How can a nanobody grip a stretch of β-sheet that mixes greasy, polar and charged side chains? This site on the TubC N-terminal docking domain-containing protein from Sporolactobacillus putidus offers hydrophobic surface to cover, but scatters hydroxyls and carboxylates across it and places two arginines in an adjoining loop. Any polar group that loses its water needs a new partner.

Target sequence: MENMNADEIIRSAEKEGCALSVENGYLKGSKQIPSRLMESLKANKQSIIEYLSRDSKARAAGFMVGVPGELYTLSVSRRADIFIEQINGVWTAYRSTYITGRPVNAYSKTIATGETLDYVLMKAKGYLQYIDRFRQRKRK

Starting nanobody: QVQLVESGGGLVQAGGSLRLSCAASGFISSDALWYWYRQAPGKEREWVAAIDAGTGVTEYADSVKGRFTISRDNAKNTVYLQMNSLKPEDTAVYYCYVRNNGNYWGQGTQVTVSA

Predicted complex (target, then binder):
Amino acid sequence: MENMNADEIIRSAEKEGCALSVENGYLKGSKQIPSRLMESLKANKQSIIEYLSRDSKARAAGFMVGVPGELYTLSVSRRADIFIEQINGVWTAYRSTYITGRPVNAYSKTIATGETLDYVLMKAKGYLQYIDRFRQRKRK
Amino acid sequence: QVQLVESGGGLVQAGGSLRLSCAASGFISSDALWYWYRQAPGKEREWVAAIDAGTGVTEYADSVKGRFTISRDNAKNTVYLQMNSLKPEDTAVYYCYVRNNGNYWGQGTQVTVSA
């Protein structure tokens, strides 16, 4: 467990003016990638591509970017959100709900955990479709 | 577009107090919903408090009611969380969250309450 993680490599490139991106599955720099980073980039290419692809995947699934690369959110109602983030390295989709009253009741419910963002996005989408049918929502 | 910056966290003994601030840069609508969430290591984010900027109505999780107060300064585009009678179980990273034609989160500020 001695490798730089993807966000450390991305930030290091950005400090030298090189913005990294993914185009058609290829890792691209806004200018020539610093030679001191090339070995780390090659060793971590797939994790960097995965990291840089997160925001667009989440947006395509209907989620907003809460924290780039790290947290994705979708408001279900005024008092309920779905959050997607890594918890102890495991992608976790969960619902945070609070119900007004005296007292105010707040709770969270885990929707899914998984090794990939793709998996938990799929499970969250299925959960949304389930609650839409059950609650007969008319939004959108 | 909108950036939220939390401050005011730190190490404090049980029974102590801290005041957290969340300053927004960029446009926040006058009826936005402002929230404090917290997250202990290995746990899901837990809602702590909310303030409706339009009505001024505040709401609190049972675990903090009577000890924590959320407030807003419209002139400074800033929300506060006054935390009194702190307990070790309040130890967490505290996040500011705003619903404002988008969902915006701050980077978090660490609160550590020692026994």
């Amino acid at each position: 467990m001695e490798n730089m993680n993807a966000d450390e490599i991305i930030r290091s490139a950005e400090k030298e003016g090189c913005a990294l991106s993914v185009e058609n599955g290829y890792l691209k720099g806004s200018k020539q990638i610093p030679s001191r980073l090339m070995e780390s980039l090659k060793a971590n290419k797939q994790s960097i591509i995965e990291y840089l692809s997160r925001d667009s995947k989440a947006r395509a699934a209907g989620f907003m970017v809460g924290v780039p690369g790290e947290l994705y959110t979708l408001s279900v109602s005024r008092r309920a959100d779905i959050f997607i983030e890594q918890i102890n390295g495991v992608w976790t989709a969960y619902r945070s709900t609070y119900i007004t009253g005296r007292p105010v009741n707040a709770y969270s419910k885990t929707i899914a955990t998984g090794e990939t963002l793709d998996y938990v996005l799929m499970k969250a989408k299925g959960y949304l479709q389930y609650i839409d049918r059950f609650r007969q929502r008319k939004r959108k | 577009q909108v950036q939220l910056v939390e401050s005011g966290g730190g190490l404090v003994q049980a029974g102590g107090s801290l005041r957290l601030s969340c300053a927004a840069s960029g446009f926040i609508s006058s009826d936005a919903l402002w929230y404090w969430y917290r997250q202990a290591p290995g746990k899901e984010r837990e809602w702590v408090a909310a303030i409706d900027a339009g009505t001024g109505v505040t709401e609190y999780a049972d675990s903090v009611k009577g000890r924590f107060t959320i407030s807003r300064d419209n002139a400074k585009n800033t929300v506060y969380l006054q935390m009194n009678s702190l307990k070790p179980e309040d130890t967490a990273v505290y996040y500011c969250y705003v619903r404002n034609n988008g969902n915006y989160w701050g980077q978090g500020t660490q609160v550590t309450v020692s026994a």

Every structure and binding outcome here comes from prediction, and none from measurement. Residues are numbered sequentially along each chain, without an antibody numbering scheme. Each mutant is compared with the reference, the best design so far, and all edits are to the binder.

## Mutant 1: positions 35 and 99

The p.Tyr35Leu/p.Arg99Lys mutant is predicted to bind better and becomes the reference. In CDR1, Tyr35 hydrogen-bonds to the backbone of target Arg78 and lies against Tyr98, whereas Leu35 meets target Val104. In CDR3, Lys99 preserves the salt bridge to target Asp81 and adds a hydrogen bond to Ser75. The binder shifts, pairing its Asp31 with target Arg78 while its Tyr37 loses contacts. Neither edit can be credited separately.

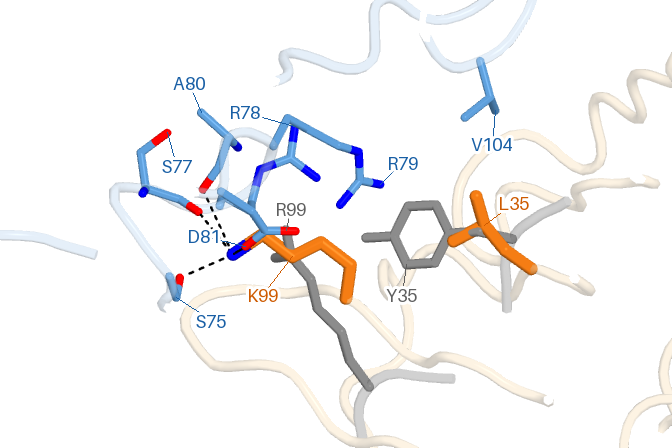
The p.Tyr35Leu/p.Arg99Lys edits, with old side chains in gray, new ones in orange, and target residues including Ser75, Arg78, Asp81 and Val104 in blue. Only one of the repeated predictions is pictured each time, with dashes for its possible hydrogen bonds; the text goes by what most predictions agree on, which may be fewer bonds.

## Mutant 2: positions 99 and 101

With p.Lys99Tyr/p.Asn101Phe, predicted affinity falls sharply. In the reference, binder Lys99 pairs with target Asp81, and the backbone of binder Asn101 bonds to target Ser75. The mutant cannot be placed reliably, so its contacts are unknown, though losing the charge pair is a plausible cause. Both edits are dropped.

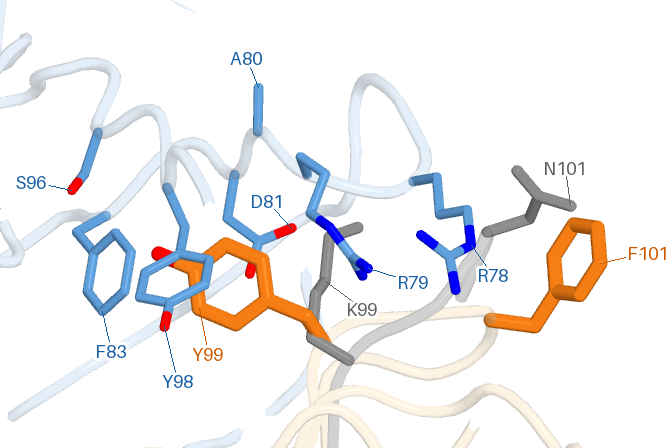
The p.Lys99Tyr/p.Asn101Phe edits with target Arg78, Asp81, Phe83 and Tyr98.

## Mutant 3: positions 32 and 97

The p.Ala32Glu/p.Tyr97Asn mutant ranks far lower and is discarded. Beforehand, binder Ala32 only grazes target Arg79, while binder Tyr97 hydrogen-bonds to target Asp81. Asparagine may be too short to replace the tyrosine, but no dependable complex emerges to show which edit does the harm.

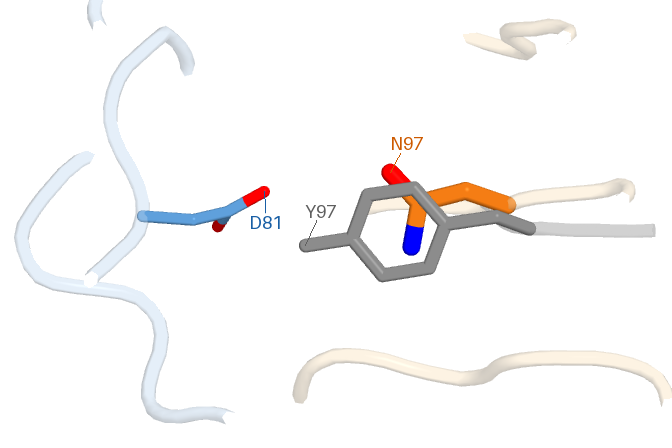
The p.Tyr97Asn edit beside target Asp81.

## Mutant 4: positions 100 and 103

Combining p.Asn100Tyr/p.Asn103Trp is computed to be strongly unfavorable, so the reference stands. Binder position 100 goes from marginal contact to none that persists. Binder Trp103 hydrogen-bonds to target Thr73, as the asparagine does, and also covers target Met64 and Gly66. However, the nanobody moves and loses hydrogen bonds to target Arg79 and Thr100, suggesting that the added bulk fits only at a cost elsewhere.

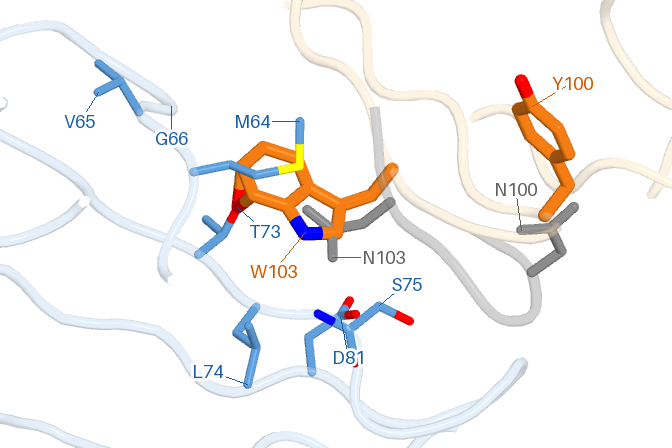
The p.Asn100Tyr/p.Asn103Trp edits with target Met64, Gly66, Thr73 and Ser75.

## Mutant 5: position 100

Alone, p.Asn100Tyr leaves predicted affinity essentially unchanged and is not kept. Like the asparagine, the tyrosine merely brushes the target around Ser77 and Arg78. This single edit helps interpret the previous mutant: its large drop probably stems from binder Trp103, by itself or together with the tyrosine.

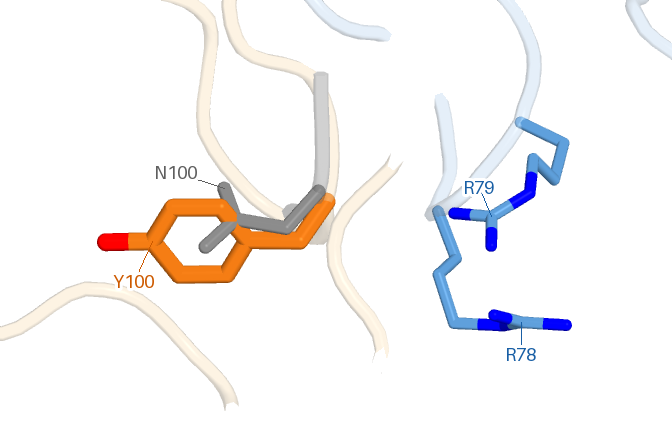
The p.Asn100Tyr edit near target Arg78 and Arg79.

## Mutant 6: positions 31 and 99

The p.Asp31Gln/p.Lys99Glu mutant is predicted to bind much worse and is set aside. The edits remove the binder's half of the salt bridges to target Arg78 and Asp81. No trustworthy pose results, but in the old arrangement binder Glu99 would face target Asp81, probably turning attraction into repulsion.

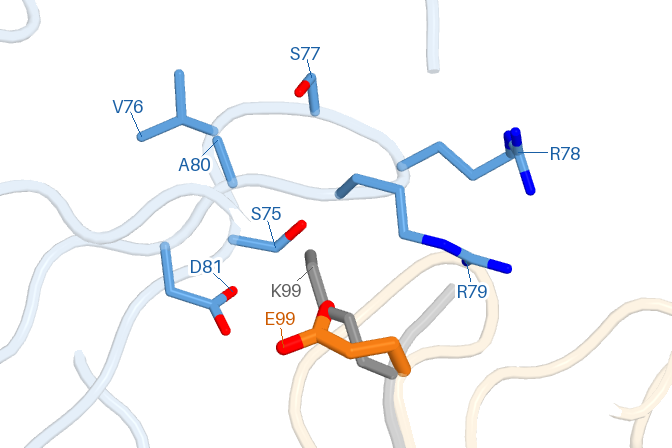
The p.Lys99Glu edit, overlaid on the reference pose, with target residues Ser75 through Asp81.

## Mutant 7: positions 100 and 101

For p.Asn100Asp/p.Asn101His, predicted affinity rises, and both edits join the reference. Binder His101 retains the backbone hydrogen bond to target Ser75 and adds a hydrogen bond to target Arg78. Binder Asp100 remains at the fringe, although its negative charge may suit the nearby arginines. Either edit, or both, could account for the gain.

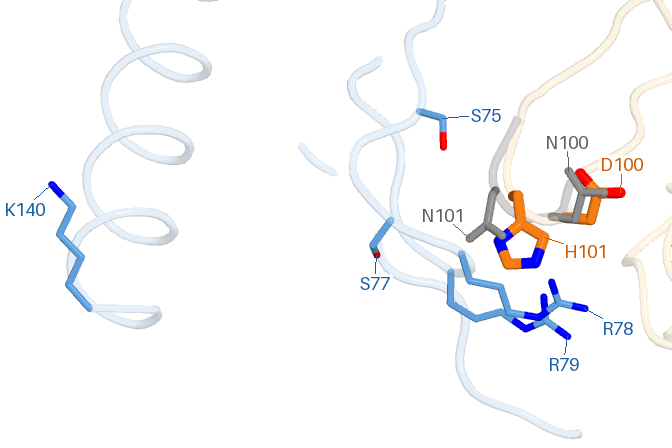
The p.Asn100Asp/p.Asn101His edits with target Ser75, Ser77, Arg78, Arg79 and Lys140.

## Mutant 8: positions 57 and 103

The p.Val57Ser/p.Asn103Pro mutant ranks lower, leaving the reference in place. Binder position 57 hardly reaches the target with either side chain. Proline at binder position 103 still rests on target Thr73 but gives up the hydrogen bond to it. Proline also restricts the backbone, which may strain CDR3, though its effect is not isolated here.

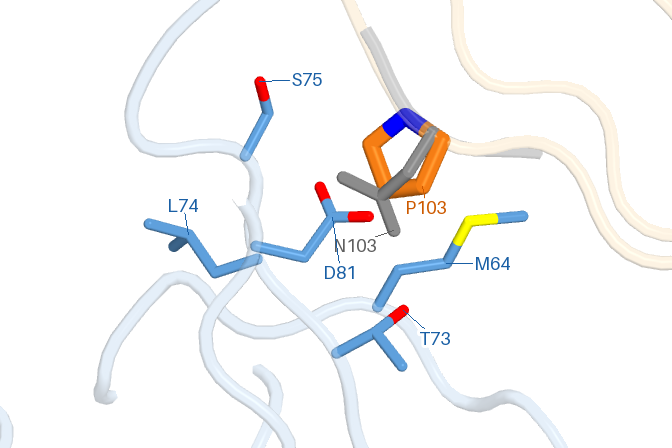
The p.Asn103Pro edit with target Thr73, Leu74 and Ser75.

## Mutant 9: positions 31 and 97

Introducing p.Asp31Asn/p.Tyr97Gln is computed to be highly unfavorable, and neither edit is retained. Neutral Asn31 in the binder forfeits the salt bridge to target Arg78, bonding to it through the backbone instead. Binder Gln97 still hydrogen-bonds to target Asp81, yet the pose changes and bonds to target Ser75 and Thr73 disappear. The missing ring, the missing charge or both may be responsible.

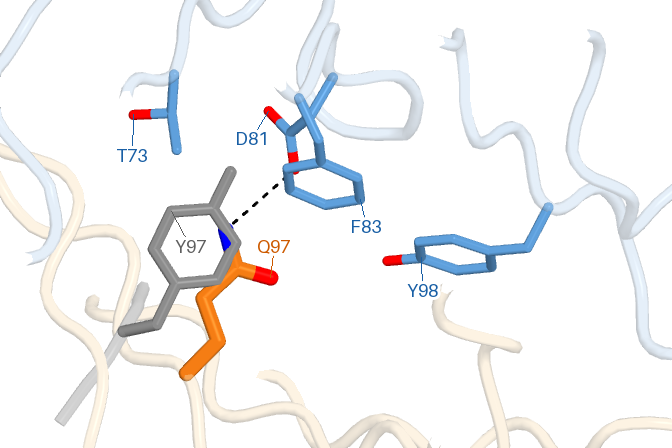
The p.Tyr97Gln edit with target Thr73, Asp81, Phe83 and Tyr98.

## Mutant 10: position 100

The p.Asp100Trp mutant is predicted to bind worse, so aspartate stays. Both side chains only skim target Ser77 and Arg78, and binder Trp105 loses contact with target Val65. The local contacts explain little. Trading a charge for a large, exposed ring may simply bring no return.

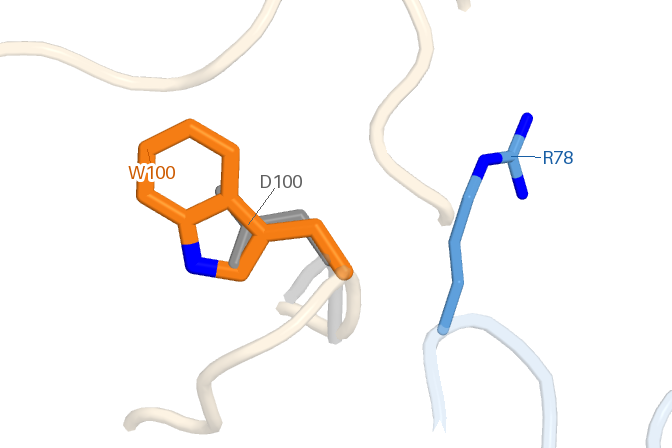
The p.Asp100Trp edit near target Arg78.

## Mutant 11: positions 100 and 103

With p.Asp100Gln/p.Asn103Ala, predicted affinity falls and the reference holds. Binder Gln100 stays peripheral, while binder Ala103 surrenders the asparagine's hydrogen bond to target Thr73 and its packing against Thr73 and Leu74. Alanine seems too small to offer a substitute, though removing the charge at position 100 could also contribute.

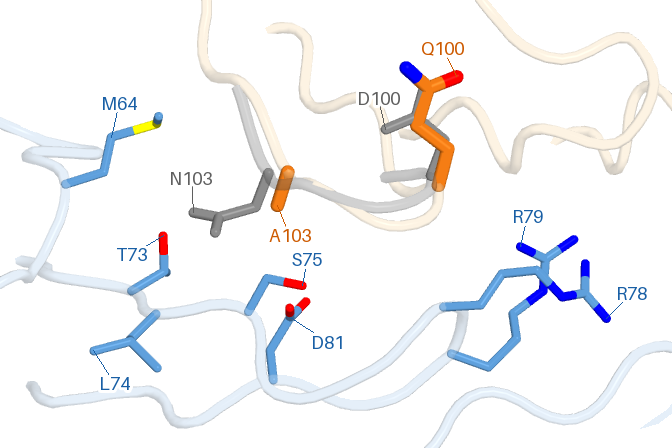
The p.Asp100Gln/p.Asn103Ala edits with target Thr73, Leu74, Ser75 and Arg78.

## Mutant 12: position 103

The single edit p.Asn103Phe ranks lower and is not adopted. The ring spreads over target Met64, Thr73, Leu74 and Ser75, but the hydrogen bond to Thr73 is gone, and binder Trp105 stops packing against target Val65 and Thr73. A rigid aromatic group may gain its contacts at its neighbor's expense.

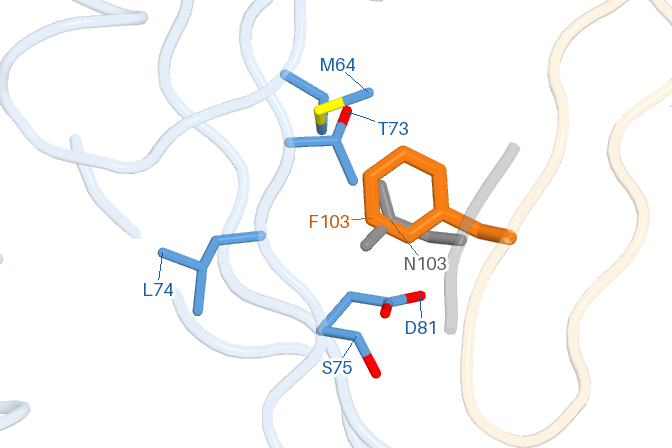
The p.Asn103Phe edit with target Met64, Thr73, Leu74 and Ser75.

## Mutant 13: position 31

The p.Asp31Glu edit is computed to be roughly neutral, and the reference keeps Asp31. Glutamate reproduces both the salt bridge to target Arg78 and the backbone hydrogen bond to target Arg79. The flexible arginine presumably accommodates the extra methylene group.

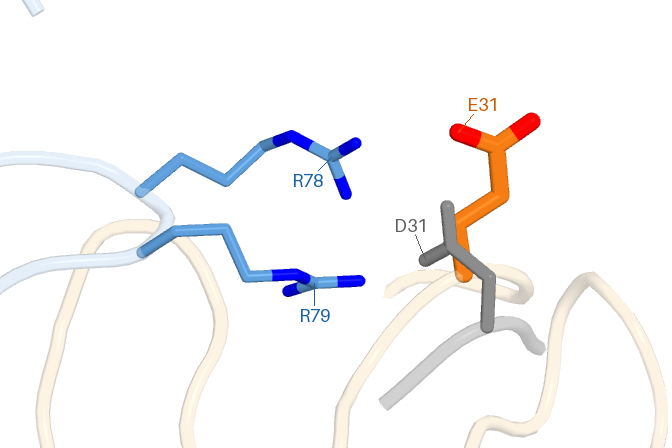
The p.Asp31Glu edit beside target Arg78 and Arg79.

## Mutant 14: positions 29 and 103

The p.Ser29Thr/p.Asn103Asp mutant is predicted to bind worse and is dropped. Binder Thr29 hydrogen-bonds to target Arg78 just as serine does. Binder Asp103 keeps the bond to target Thr73 and adds one to the Ser75 backbone, but brings a negative charge close to target Asp81. That repulsion probably outweighs the gains, including a new salt bridge between binder Asp100 and target Arg78.

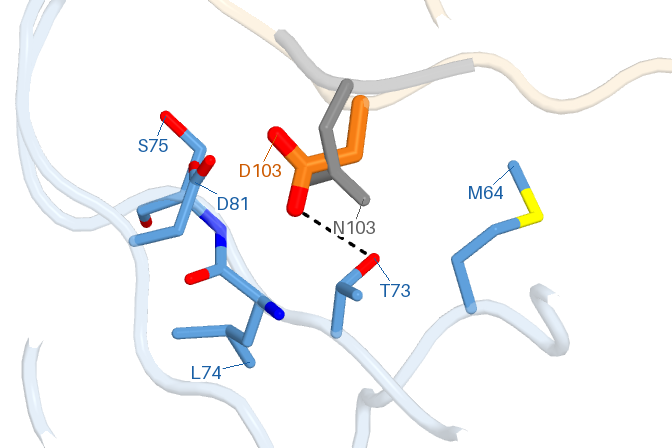
The p.Asn103Asp edit with target Thr73, Ser75 and Asp81.

## Mutant 15: position 103

The p.Asn103Leu edit is computed to be favorable and enters the reference. Leucine trades the hydrogen bond to target Thr73 for packing across target Met64, Thr73, Leu74 and Ser75. The binder resettles: its Tyr37 bonds to target Ser96, its Leu33 leans on target Arg78, and its Asp31 holds that arginine by a backbone hydrogen bond in place of the salt bridge.

Phenylalanine touches the same target residues, so the list of partners cannot explain the difference. Leucine's smaller, more adaptable shape probably fits better.

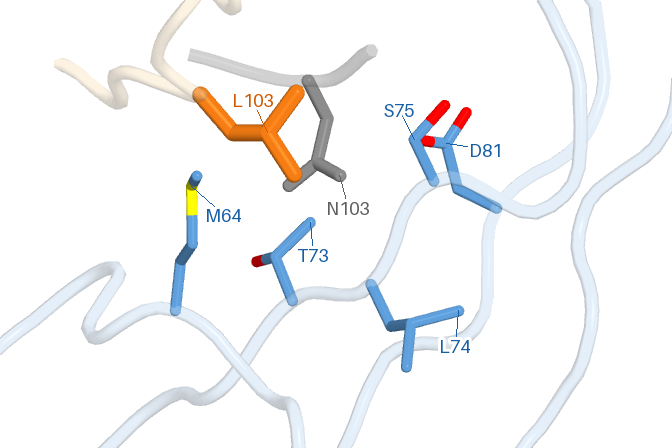
The p.Asn103Leu edit with target Met64, Thr73, Leu74 and Ser75.

## Mutant 16: positions 52 and 103

After p.Asp52Gly/p.Leu103Ile, predicted affinity falls steeply, and the reference is unchanged. Glycine removes the CDR2 carboxylate that pairs with target Arg78, while isoleucine moves the branch point of a side chain that rests on target Met64 and Thr73. The mutant's placement is too uncertain to reveal new contacts or divide the blame.

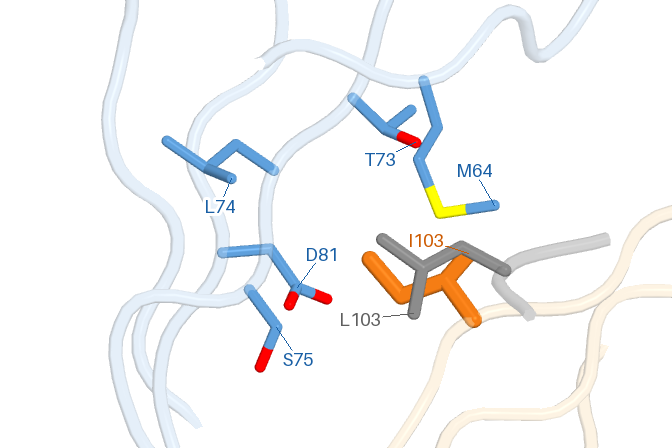
The p.Leu103Ile edit with target Met64, Thr73, Leu74 and Ser75.

## Mutant 17: positions 33 and 59

The p.Leu33Met/p.Glu59Asp mutant ranks about level with the reference and is not carried forward. Binder Met33 lies against target Arg78 as leucine does. Binder Asp59 exchanges packing on target Tyr98 and Thr100 for a salt bridge with Arg79. Gain and loss may roughly cancel.

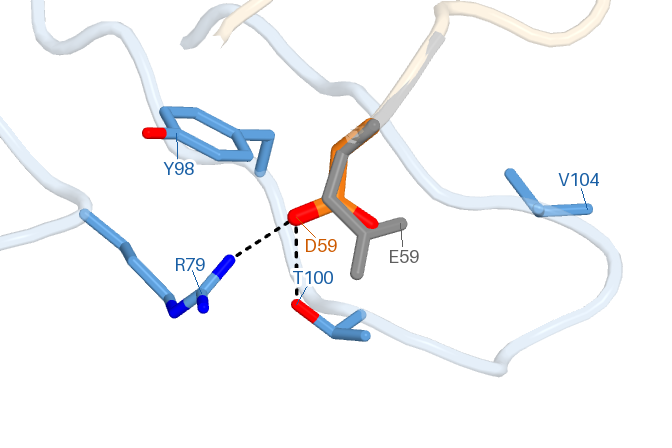
The p.Glu59Asp edit with target Arg79, Tyr98, Thr100 and Val104.

## Mutant 18: position 103

With p.Leu103Ser, the nanobody is predicted to bind worse, so leucine remains. Serine hydrogen-bonds to target Asp81 but abandons the packing on target Met64, Thr73, Leu74 and Ser75. The binder also repositions, rearranging its CDR1 contacts. The polar bond apparently cannot repay the lost coverage.

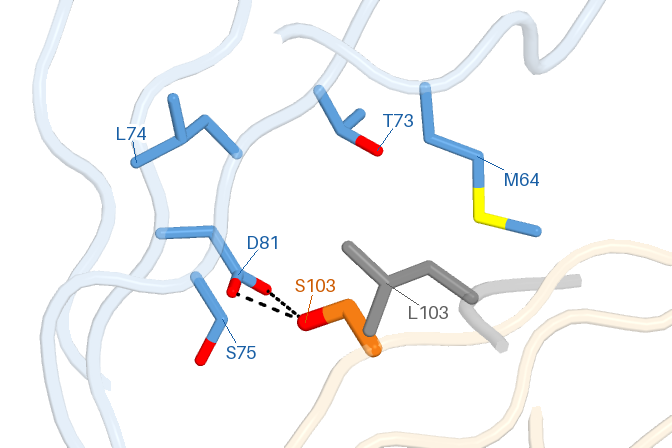
The p.Leu103Ser edit with target Met64, Thr73, Ser75 and Asp81.

## What the predictions favor

The best design overall is mutant 15, carrying p.Tyr35Leu/p.Arg99Lys/p.Asn100Asp/p.Asn101His/p.Asn103Leu. It is predicted to bind far better than the starting nanobody, and its interface is modelled with confidence.

Final sequence: QVQLVESGGGLVQAGGSLRLSCAASGFISSDALWLWYRQAPGKEREWVAAIDAGTGVTEYADSVKGRFTISRDNAKNTVYLQMNSLKPEDTAVYYCYVKDHGLYWGQGTQVTVSA

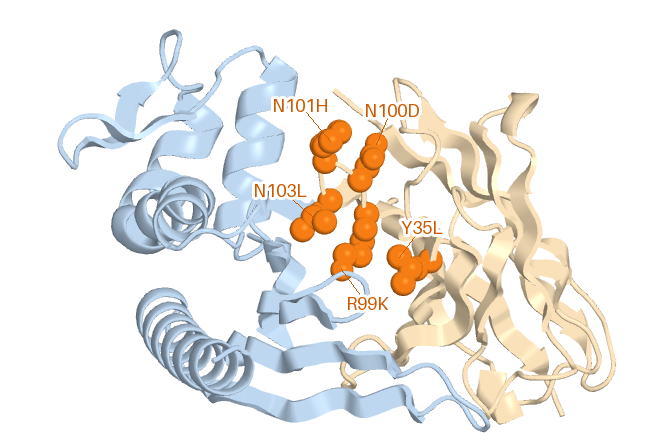
The whole final complex, with the target in pale blue, the binder in pale orange, and side chains that differ from the start as orange spheres.

Much of the modelled interface rests on the binder's framework. Its Tyr37, Trp47 and Trp105 cover target Phe83, Tyr98 and Leu71, its Gln39 and Arg45 engage target Glu85, and its Glu44 bonds to target Ser108 and Thr110. None of these positions is edited, so their tolerance for change is unknown.

In CDR3, the predictions favor a positive side chain at binder position 99 and tyrosine at 97, both facing target Asp81, although the evidence comes from paired edits. The clearest preference is for leucine at binder position 103, which ranks above asparagine, phenylalanine and serine. Around target Arg78, they favor acidic and hydrogen-bonding partners: binder Asp31 (or glutamate, where tested), Asp52, and Asp100 together with His101. Binder Leu33 and Leu35 add nonpolar contact with target Arg78 and Tyr98.

The predictions argue against negative charge near target Asp81, against aromatic, very small or proline residues at binder position 103, and against stripping away the acids around the target's arginine loop. Large rings at the peripheral binder position 100 bring no computed benefit. Overall, this site is predicted to prefer complementary charges and a medium-sized aliphatic side chain over target Met64 and Thr73.